The target is a MarR-family DNA-binding transcriptional regulator from Terriglobus. The site is a helical surface where leucines, alanines and a tryptophan lie among many polar side chains, especially glutamines.

Target sequence: MFCYCAQARRLARVLTARYDMALAPADLTAAQFETLSLLQAVGTSTGRVLAERLLLSKTTLSRNVKPLIDAGLISARQGDEDARQTLYVLATKGRQRLAKALPLWQAAHNASLEMLGASAAPSQHALQQMTQALR

The binder is an 86-residue minibinder, starting from this sequence: LKKLTEDERIDAAFAYFFRAMDLKDEARLTGTEESIEKLEDLAEETEKAWEEKFKPLKGYPEFKEIESIIKITLFKISQAVSLLRQ

Here is the predicted structure of the unmutated complex.
């Protein structure tokens, strides 16, 4: 029986395991790399914006960023206009860690492309299309 | 770039990387020749920025990080164009 949800969850586990292993020398998980990358791309952001962009609940985002704050990769502060909002910004250590992780991430991507062969481009397109259409 | 902080110089390099990722996503979704040409134009702009803005930072503490970011950016663009024209 085909189930989009079950198949997507299995694929996510496979890819997460591969990327976690590839990023381990930089002391980042795949999820942490994604969060740091987003912060680098967009700059200072609220937890709401980050959660929306990462497609996470605010509770899950808060839990995921705590280790990054504890490691000094992200700084958190209260928002100027709404003290209940937390603003996150990438720290210098976070920038440096992300830059060091980038070639490791690229190598994992290259290995995935090689394993997928001719399926690589259609697969990337399909994943992107499904996420956009179903959001 | 030499007047900026270390963070700002790293941010400047990452700006090229994320512009490349955005254009790559656009090209993957649309598949148009125009979208692929935008990637090729960014590659030229990035190469020019490397020569004129980032390469002169050789000797700065963060130069290895900057060099890696720019080289990965150019590699990602080339890889994307190759896959899209396949």
């Amino acid at each position: 029986m085909f189930c989009y949800c079950a198949q997507a969850r299995r694929l996510a586990r496979v890819l997460t395991a591969r990327y976690d292993m590839a990023l381990a020398p930089a002391d980042l998980t795949a999820a942490q790399f994604e969060t740091l990358s987003l912060l680098q791309a967009v700059g200072t952001s609220t937890g709401r914006v980050l959660a929306e962009r990462l497609l996470l609940s605010k509770t899950t985002l808060s839990r995921n960023v705590k280790p990054l704050i504890d490691a000094g990769l992200i700084s958190a502060r209260q928002g100027d206009e709404d003290a209940r909002q937390t603003l996150y910004v990438l720290a210098t250590k976070g920038r440096q860690r992300l830059a060091k992780a980038l070639p490791l991430w690229q190598a994992a991507h290259n290995a995935s492309l090689e394993m997928l062969g001719a399926s690589a481009a259609p697969s990337q397109h399909a994943l992107q299309q499904m996420t956009q259409a179903l959001r | 770039l030499k007047k900026l902080t270390e963070d700002e110089r790293i941010d400047a390099a990452f700006a090229y990387f994320f512009r490349a990722m955005d254009l790559k996503d656009e090209a993957r979704l649309t598949g148009t020749e125009e979208s692929i040409e935008k990637l090729e134009d960014l590659a030229e702009e990035t190469e020019k920025a490397w020569e004129e803005k980032f390469k002169p930072l050789k000797g700065y503490p963060e130069f290895k990080e900057i060099e890696s970011i720019i080289k990965i950016t150019l590699f990602k663009i080339s890889q994307a164009v190759s896959l899209l024209r396949q």

All structures and outcomes here come from computation, and none is measured in an assay.

In the starting model, binder helix 1 runs from target T92, R95 and Q96, past Q40 and L102, to Q124, H125 and Q128. Binder helix 3 follows the target from A99 to L113. Each design below makes one substitution in the working design, meaning the best one so far, and is ranked against it.

L29E, near the end of helix 1, gives a much poorer predicted binder. The leucine rests against target Q128, whereas the glutamate finds no lasting partner. Farther away, binder I10 loses target R95, and binder I69 loses A99 and L102. Trading a nonpolar contact for a charge at this end may disturb how the whole binder sits.

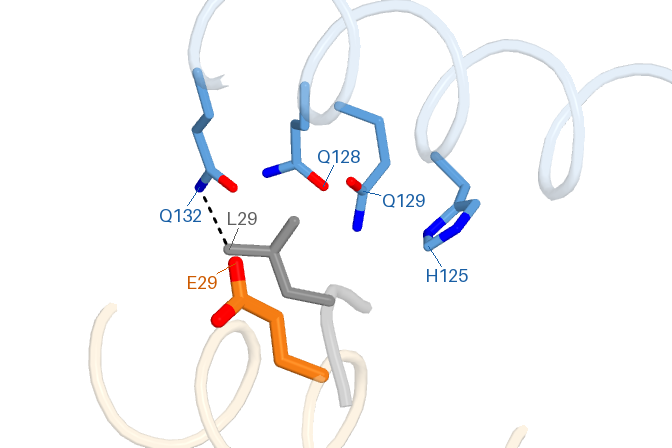
L29E beside target H125, Q128, Q129 and Q132, with the old side chain in gray, the new one in orange and target residues in blue. Dashes in these pictures mark polar contacts in a single prediction; some don't hold up in repeat predictions, and the text doesn't count them.

With D25S, one turn back along helix 1, the design is also a far poorer predicted binder. The aspartate has a backbone hydrogen bond with target Q128, but the serine variant cannot be placed reliably on the target. That leaves no new contacts to explain the loss.

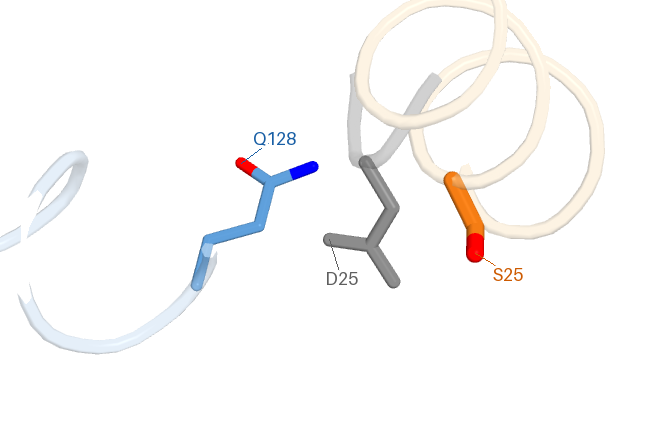
Binder substitution D25S, shown with target Q128.

L29Y makes a much poorer predicted binder. Where leucine packs against target Q128, tyrosine only grazes H125 and Q129. Binder F17 also loses target W105, binder I69 loses L102, and binder Q79 gives up its hydrogen bond to N110. The large, flat ring probably cannot settle where leucine does, so L29 stays.

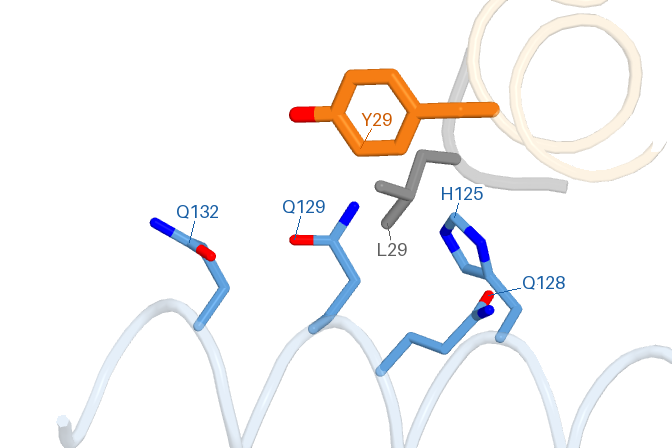
L29Y among target residues H125, Q128, Q129 and Q132.

On helix 3, I69V yields a poorer predicted binder. Valine touches target A99 and L102 just as isoleucine does, so the partners alone do not explain the drop. It keeps the branched shape but is one carbon smaller, and may fill this nonpolar patch less snugly.

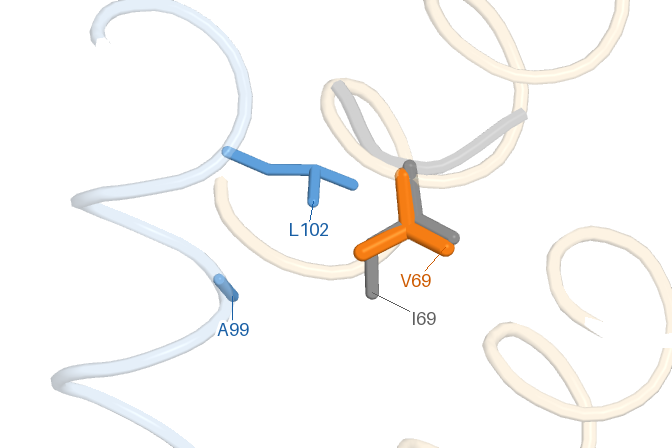
I69V next to A99 and L102 of the target.

D25P leaves predicted binding about the same. The backbone hydrogen bond with target Q128 gives way to a faint touch on that residue. Proline lacks an amide hydrogen and usually strains a helix, and the contacts do not show why it is tolerated here when serine is not. With nothing gained, the working design keeps D25.

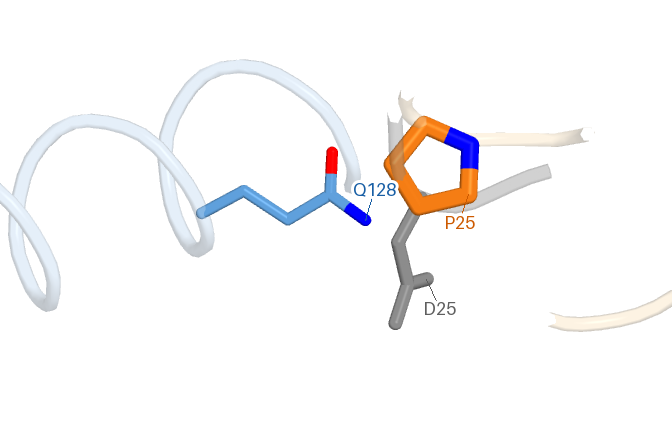
D25P on the binder, with target Q128 alongside.

A far poorer predicted binder comes from F14N, in the middle of helix 1. The phenylalanine ring lies against target Q40, L98 and A99, bridging parts of the target that are distant in sequence. With asparagine, no dependable bound arrangement emerges. A small polar amide presumably cannot replace that broad nonpolar surface.

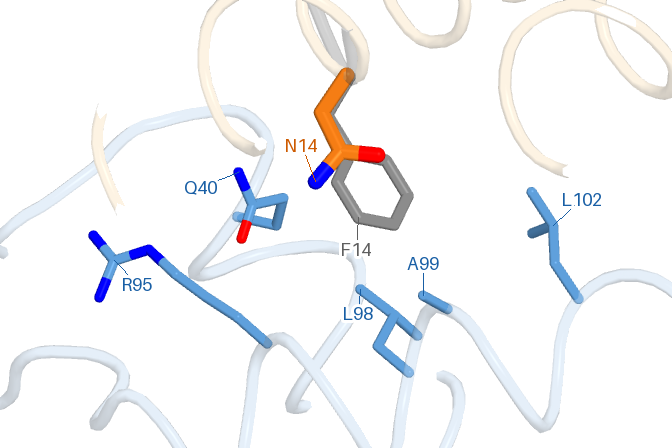
F14N, with the variant laid onto the earlier design's pose, near target Q40, R95, L98, A99 and L102.

R28F, toward the end of helix 1, is a better predicted binder and becomes the working design. Arginine hydrogen-bonds to target Q124 and Q128 and lies along both, as well as H125. Phenylalanine gives up those side-chain bonds, packs against A121 and Q124, and keeps the backbone hydrogen bond with H125. Neighboring binder L29 gains its own backbone bond with H125.

A likely reading is that a rigid ring over a small alanine suits this spot more than a flexible, charged chain. Hydrogen bonds near the edge of an interface compete with water and can be worth less than they appear.

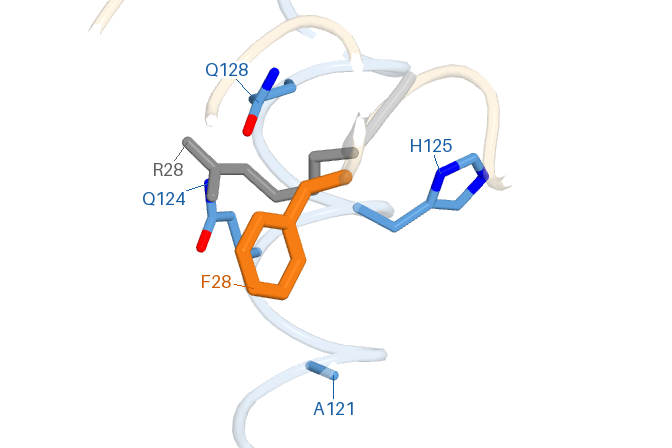
R28F with target A121, Q124, H125 and Q128.

F18M, on helix 1, turns the new working design into a much poorer predicted binder. Methionine still reaches target S37, Q40 and A41, the ring's partners, although binder I72 loses its contact with target L102. The flat, stiff shape of phenylalanine seems to supply something that a flexible hydrophobic chain does not.

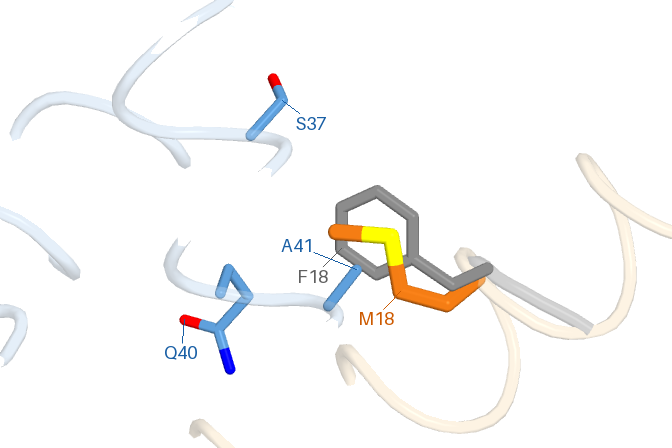
F18M facing target S37, Q40 and A41.

Predicted binding is essentially unchanged by F75E on helix 3. The ring rests on target Q106 and N110, while glutamate hydrogen-bonds to both and still packs against Q106. Meanwhile, binder L29 loses its packing with target Q128, and binder Q79 with L113. A carboxylate is a reasonable partner for these amides, but gains and losses may cancel. F75 is retained.

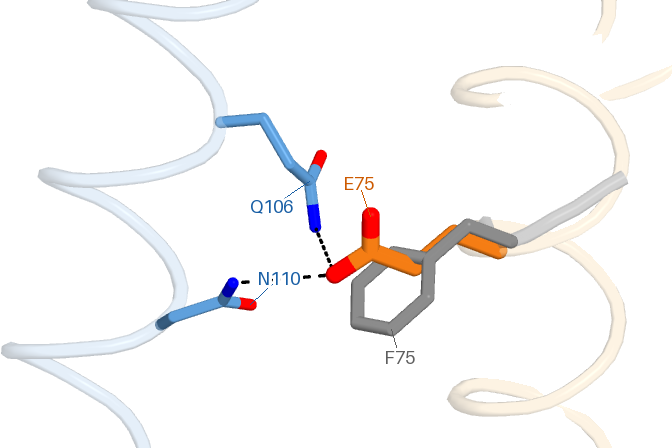
F75E alongside target Q106 and N110.

E6N, at the start of helix 1, is neither a better nor a poorer predicted binder. Glutamate hydrogen-bonds to target Q96, and the shorter asparagine makes no consistent contact. Binder E62 picks up a hydrogen bond to Q96, which may cover the loss. The substitution is not carried forward.

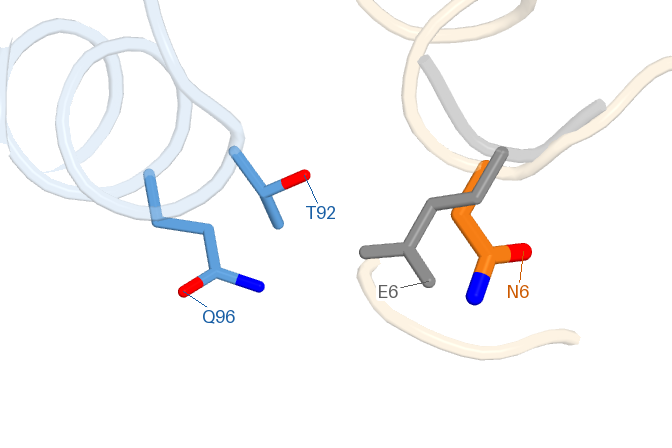
E6N shown with T92 and Q96 of the target.

I69L produces a much poorer predicted binder. In the working design, this helix 3 isoleucine sits against target A99, whereas leucine only brushes L102. A new hydrogen bond from binder D25 to target Q124 does not rescue it. Leucine is the same size as isoleucine but branches farther from the backbone, so this result and I69V together suggest that both shape and size matter.

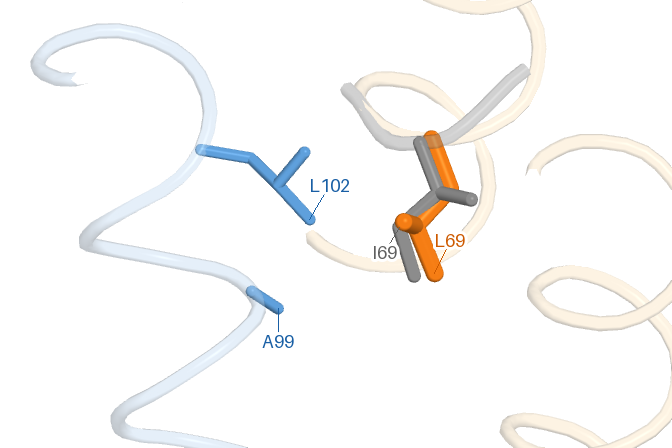
I69L in the vicinity of target A99 and L102.

Near the end of helix 3, L83V makes a poorer predicted binder. Leucine meets target L113 in a typical hydrophobic pairing. Valine loses that contact and only skims A121, probably because it is too short to span the gap to L113.

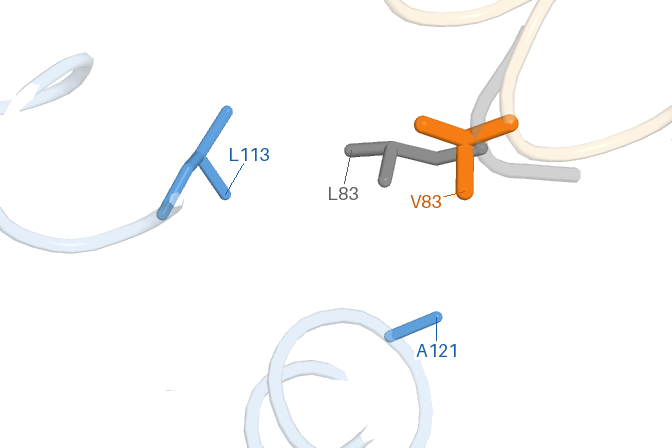
L83V with target L113 and A121.

D25P, now in the presence of F28, gives a far poorer predicted binder. Here the aspartate both packs against target Q128 and has a backbone hydrogen bond with it, while proline hardly reaches it. Binder L29 also loses its backbone bond with target H125 and its packing against Q128 and Q129.

The same substitution is neutral alongside R28. One possible reason is that arginine holds Q124 and Q128 on its own, whereas the F28 arrangement depends more on the exact geometry of this end of the helix.

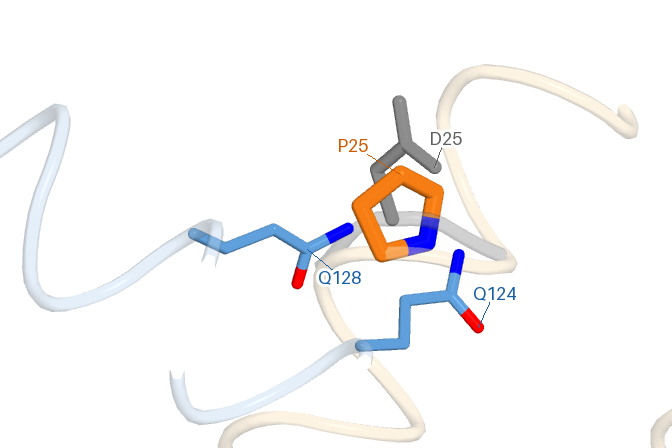
D25P shown with target Q124 and Q128.

F14W is a much poorer predicted binder, and the modelled binder docks differently. Phenylalanine's contacts with target Q40, L98 and A99 are replaced by tryptophan packing against the target's own V14. The larger ring may not fit the original space. Given F14N as well, this position appears to need a nonpolar side chain of just the right size.

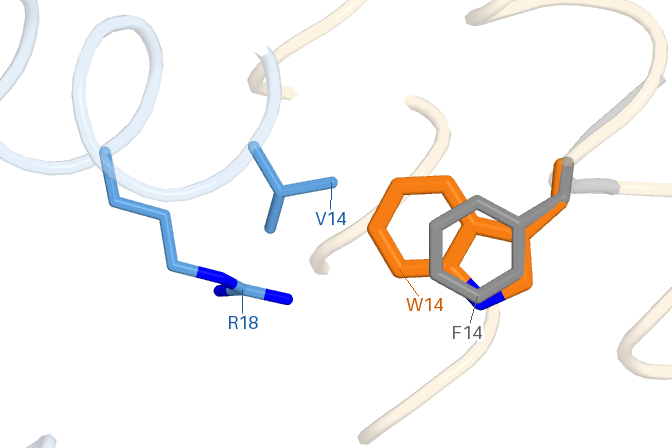
F14W, with the old binder laid onto the new pose, near target V14 and R18.

Made alongside F28, L29E gives a poorer predicted binder. Leucine has a backbone hydrogen bond with target H125 and lies against Q128 and Q129. Glutamate manages only glancing contact with H125, Q128 and Q132. The penalty is smaller than with R28, but again suggests that polar target residues need not call for a polar partner, since the carbon portion of a glutamine is also a packing surface.

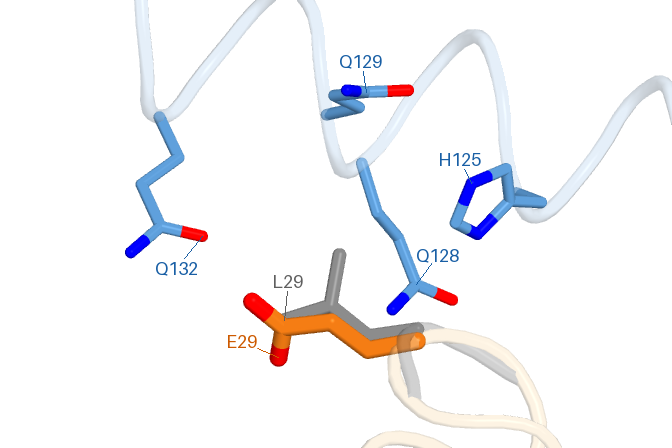
L29E and the surrounding target residues H125, Q128, Q129 and Q132.

D11L, on helix 1, leaves a far poorer predicted binder. Aspartate forms a salt bridge with target R95, packs against it, and hydrogen-bonds to Q40. The leucine variant has no well-defined position on the target. Leucine can supply neither the charge nor the hydrogen bond, so these polar links probably help to locate the helix.

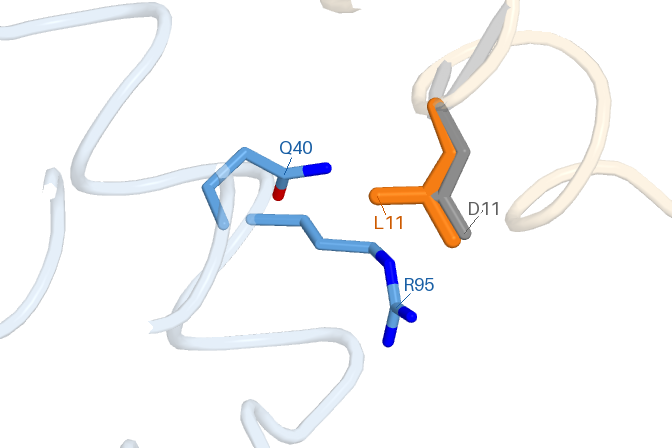
D11L, with the variant laid onto the earlier design's pose, beside target Q40 and R95.

With F28L, the design is a poorer predicted binder. Leucine keeps the backbone hydrogen bond with target H125 but loses the ring's packing against A121 and Q124. Binder L29 loses its bond with H125 and its contact with Q128, and binder Q79 no longer hydrogen-bonds to target Q106. This suggests that the benefit of F28 depends on the ring's reach and shape as well as its hydrophobicity.

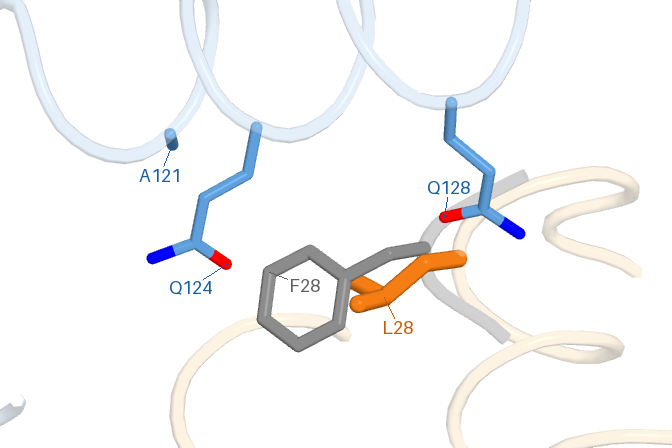
F28L next to target A121, Q124 and Q128.

K76T, on helix 3, is a better predicted binder and is carried into the working design. Lysine lies against target W105 and Q106 and hydrogen-bonds to Q106, while threonine makes only light contact with Q106. Binder D25 gains a hydrogen bond to target Q124, but binder I10 loses R95, I69 loses A99, and Q79 loses its bond to Q106.

These contacts do not readily explain the improvement. Removing a long, charged side chain may relieve crowding, or spare the cost of drawing a charge out of water.

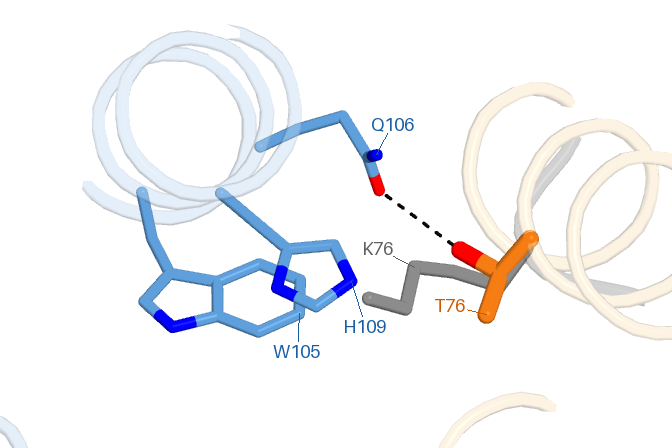
K76T with target W105, Q106 and H109.

The best design overall is R28F+K76T, a far better predicted binder than the start, with a confidently modelled interface.

Its sequence is: LKKLTEDERIDAAFAYFFRAMDLKDEAFLTGTEESIEKLEDLAEETEKAWEEKFKPLKGYPEFKEIESIIKITLFTISQAVSLLRQ

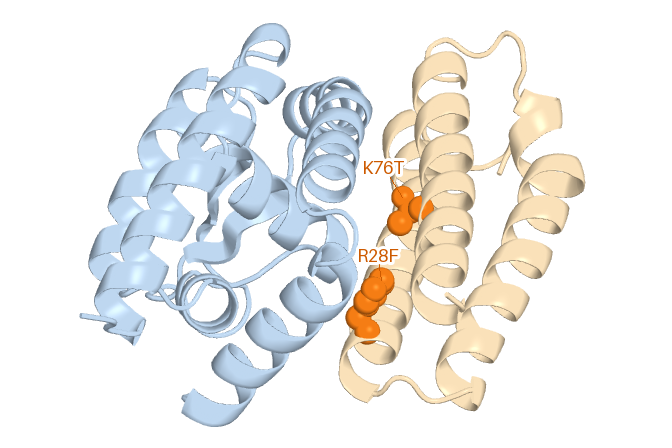
The whole final complex, with the target in pale blue, the binder in pale orange and the side chains of R28F+K76T as orange spheres.

For this target, the predictions favor a binder whose first helix combines a polar anchor with closely fitted rings. That means aspartate at binder position 11 for target R95 and Q40, phenylalanine at 14 for Q40, L98 and A99, and phenylalanine at 18 for S37, Q40 and A41. At the far end, they favor phenylalanine at 28 against target A121 and Q124, supported by aspartate at 25 and leucine at 29 near target Q128.

On helix 3, they favor isoleucine at 69 by the target's A99 and L102 patch, leucine at 83 to reach L113, and threonine over lysine at 76. Binder positions 6 and 75 look more forgiving, accepting asparagine and glutamate respectively. Binder D7, F17, I72 and Q79 also contact the target in the final model, but are never varied, so their preferences are unknown.

The predictions argue against a hydrophobic replacement for binder D11, glutamate or tyrosine at 29, and serine at 25. Proline at 25 is also one to avoid once F28 is present. Even conservative-looking substitutions at binder positions 14, 18, 28, 69 and 83 lower predicted binding, so a side chain there should match the shape of the target surface as well as being nonpolar.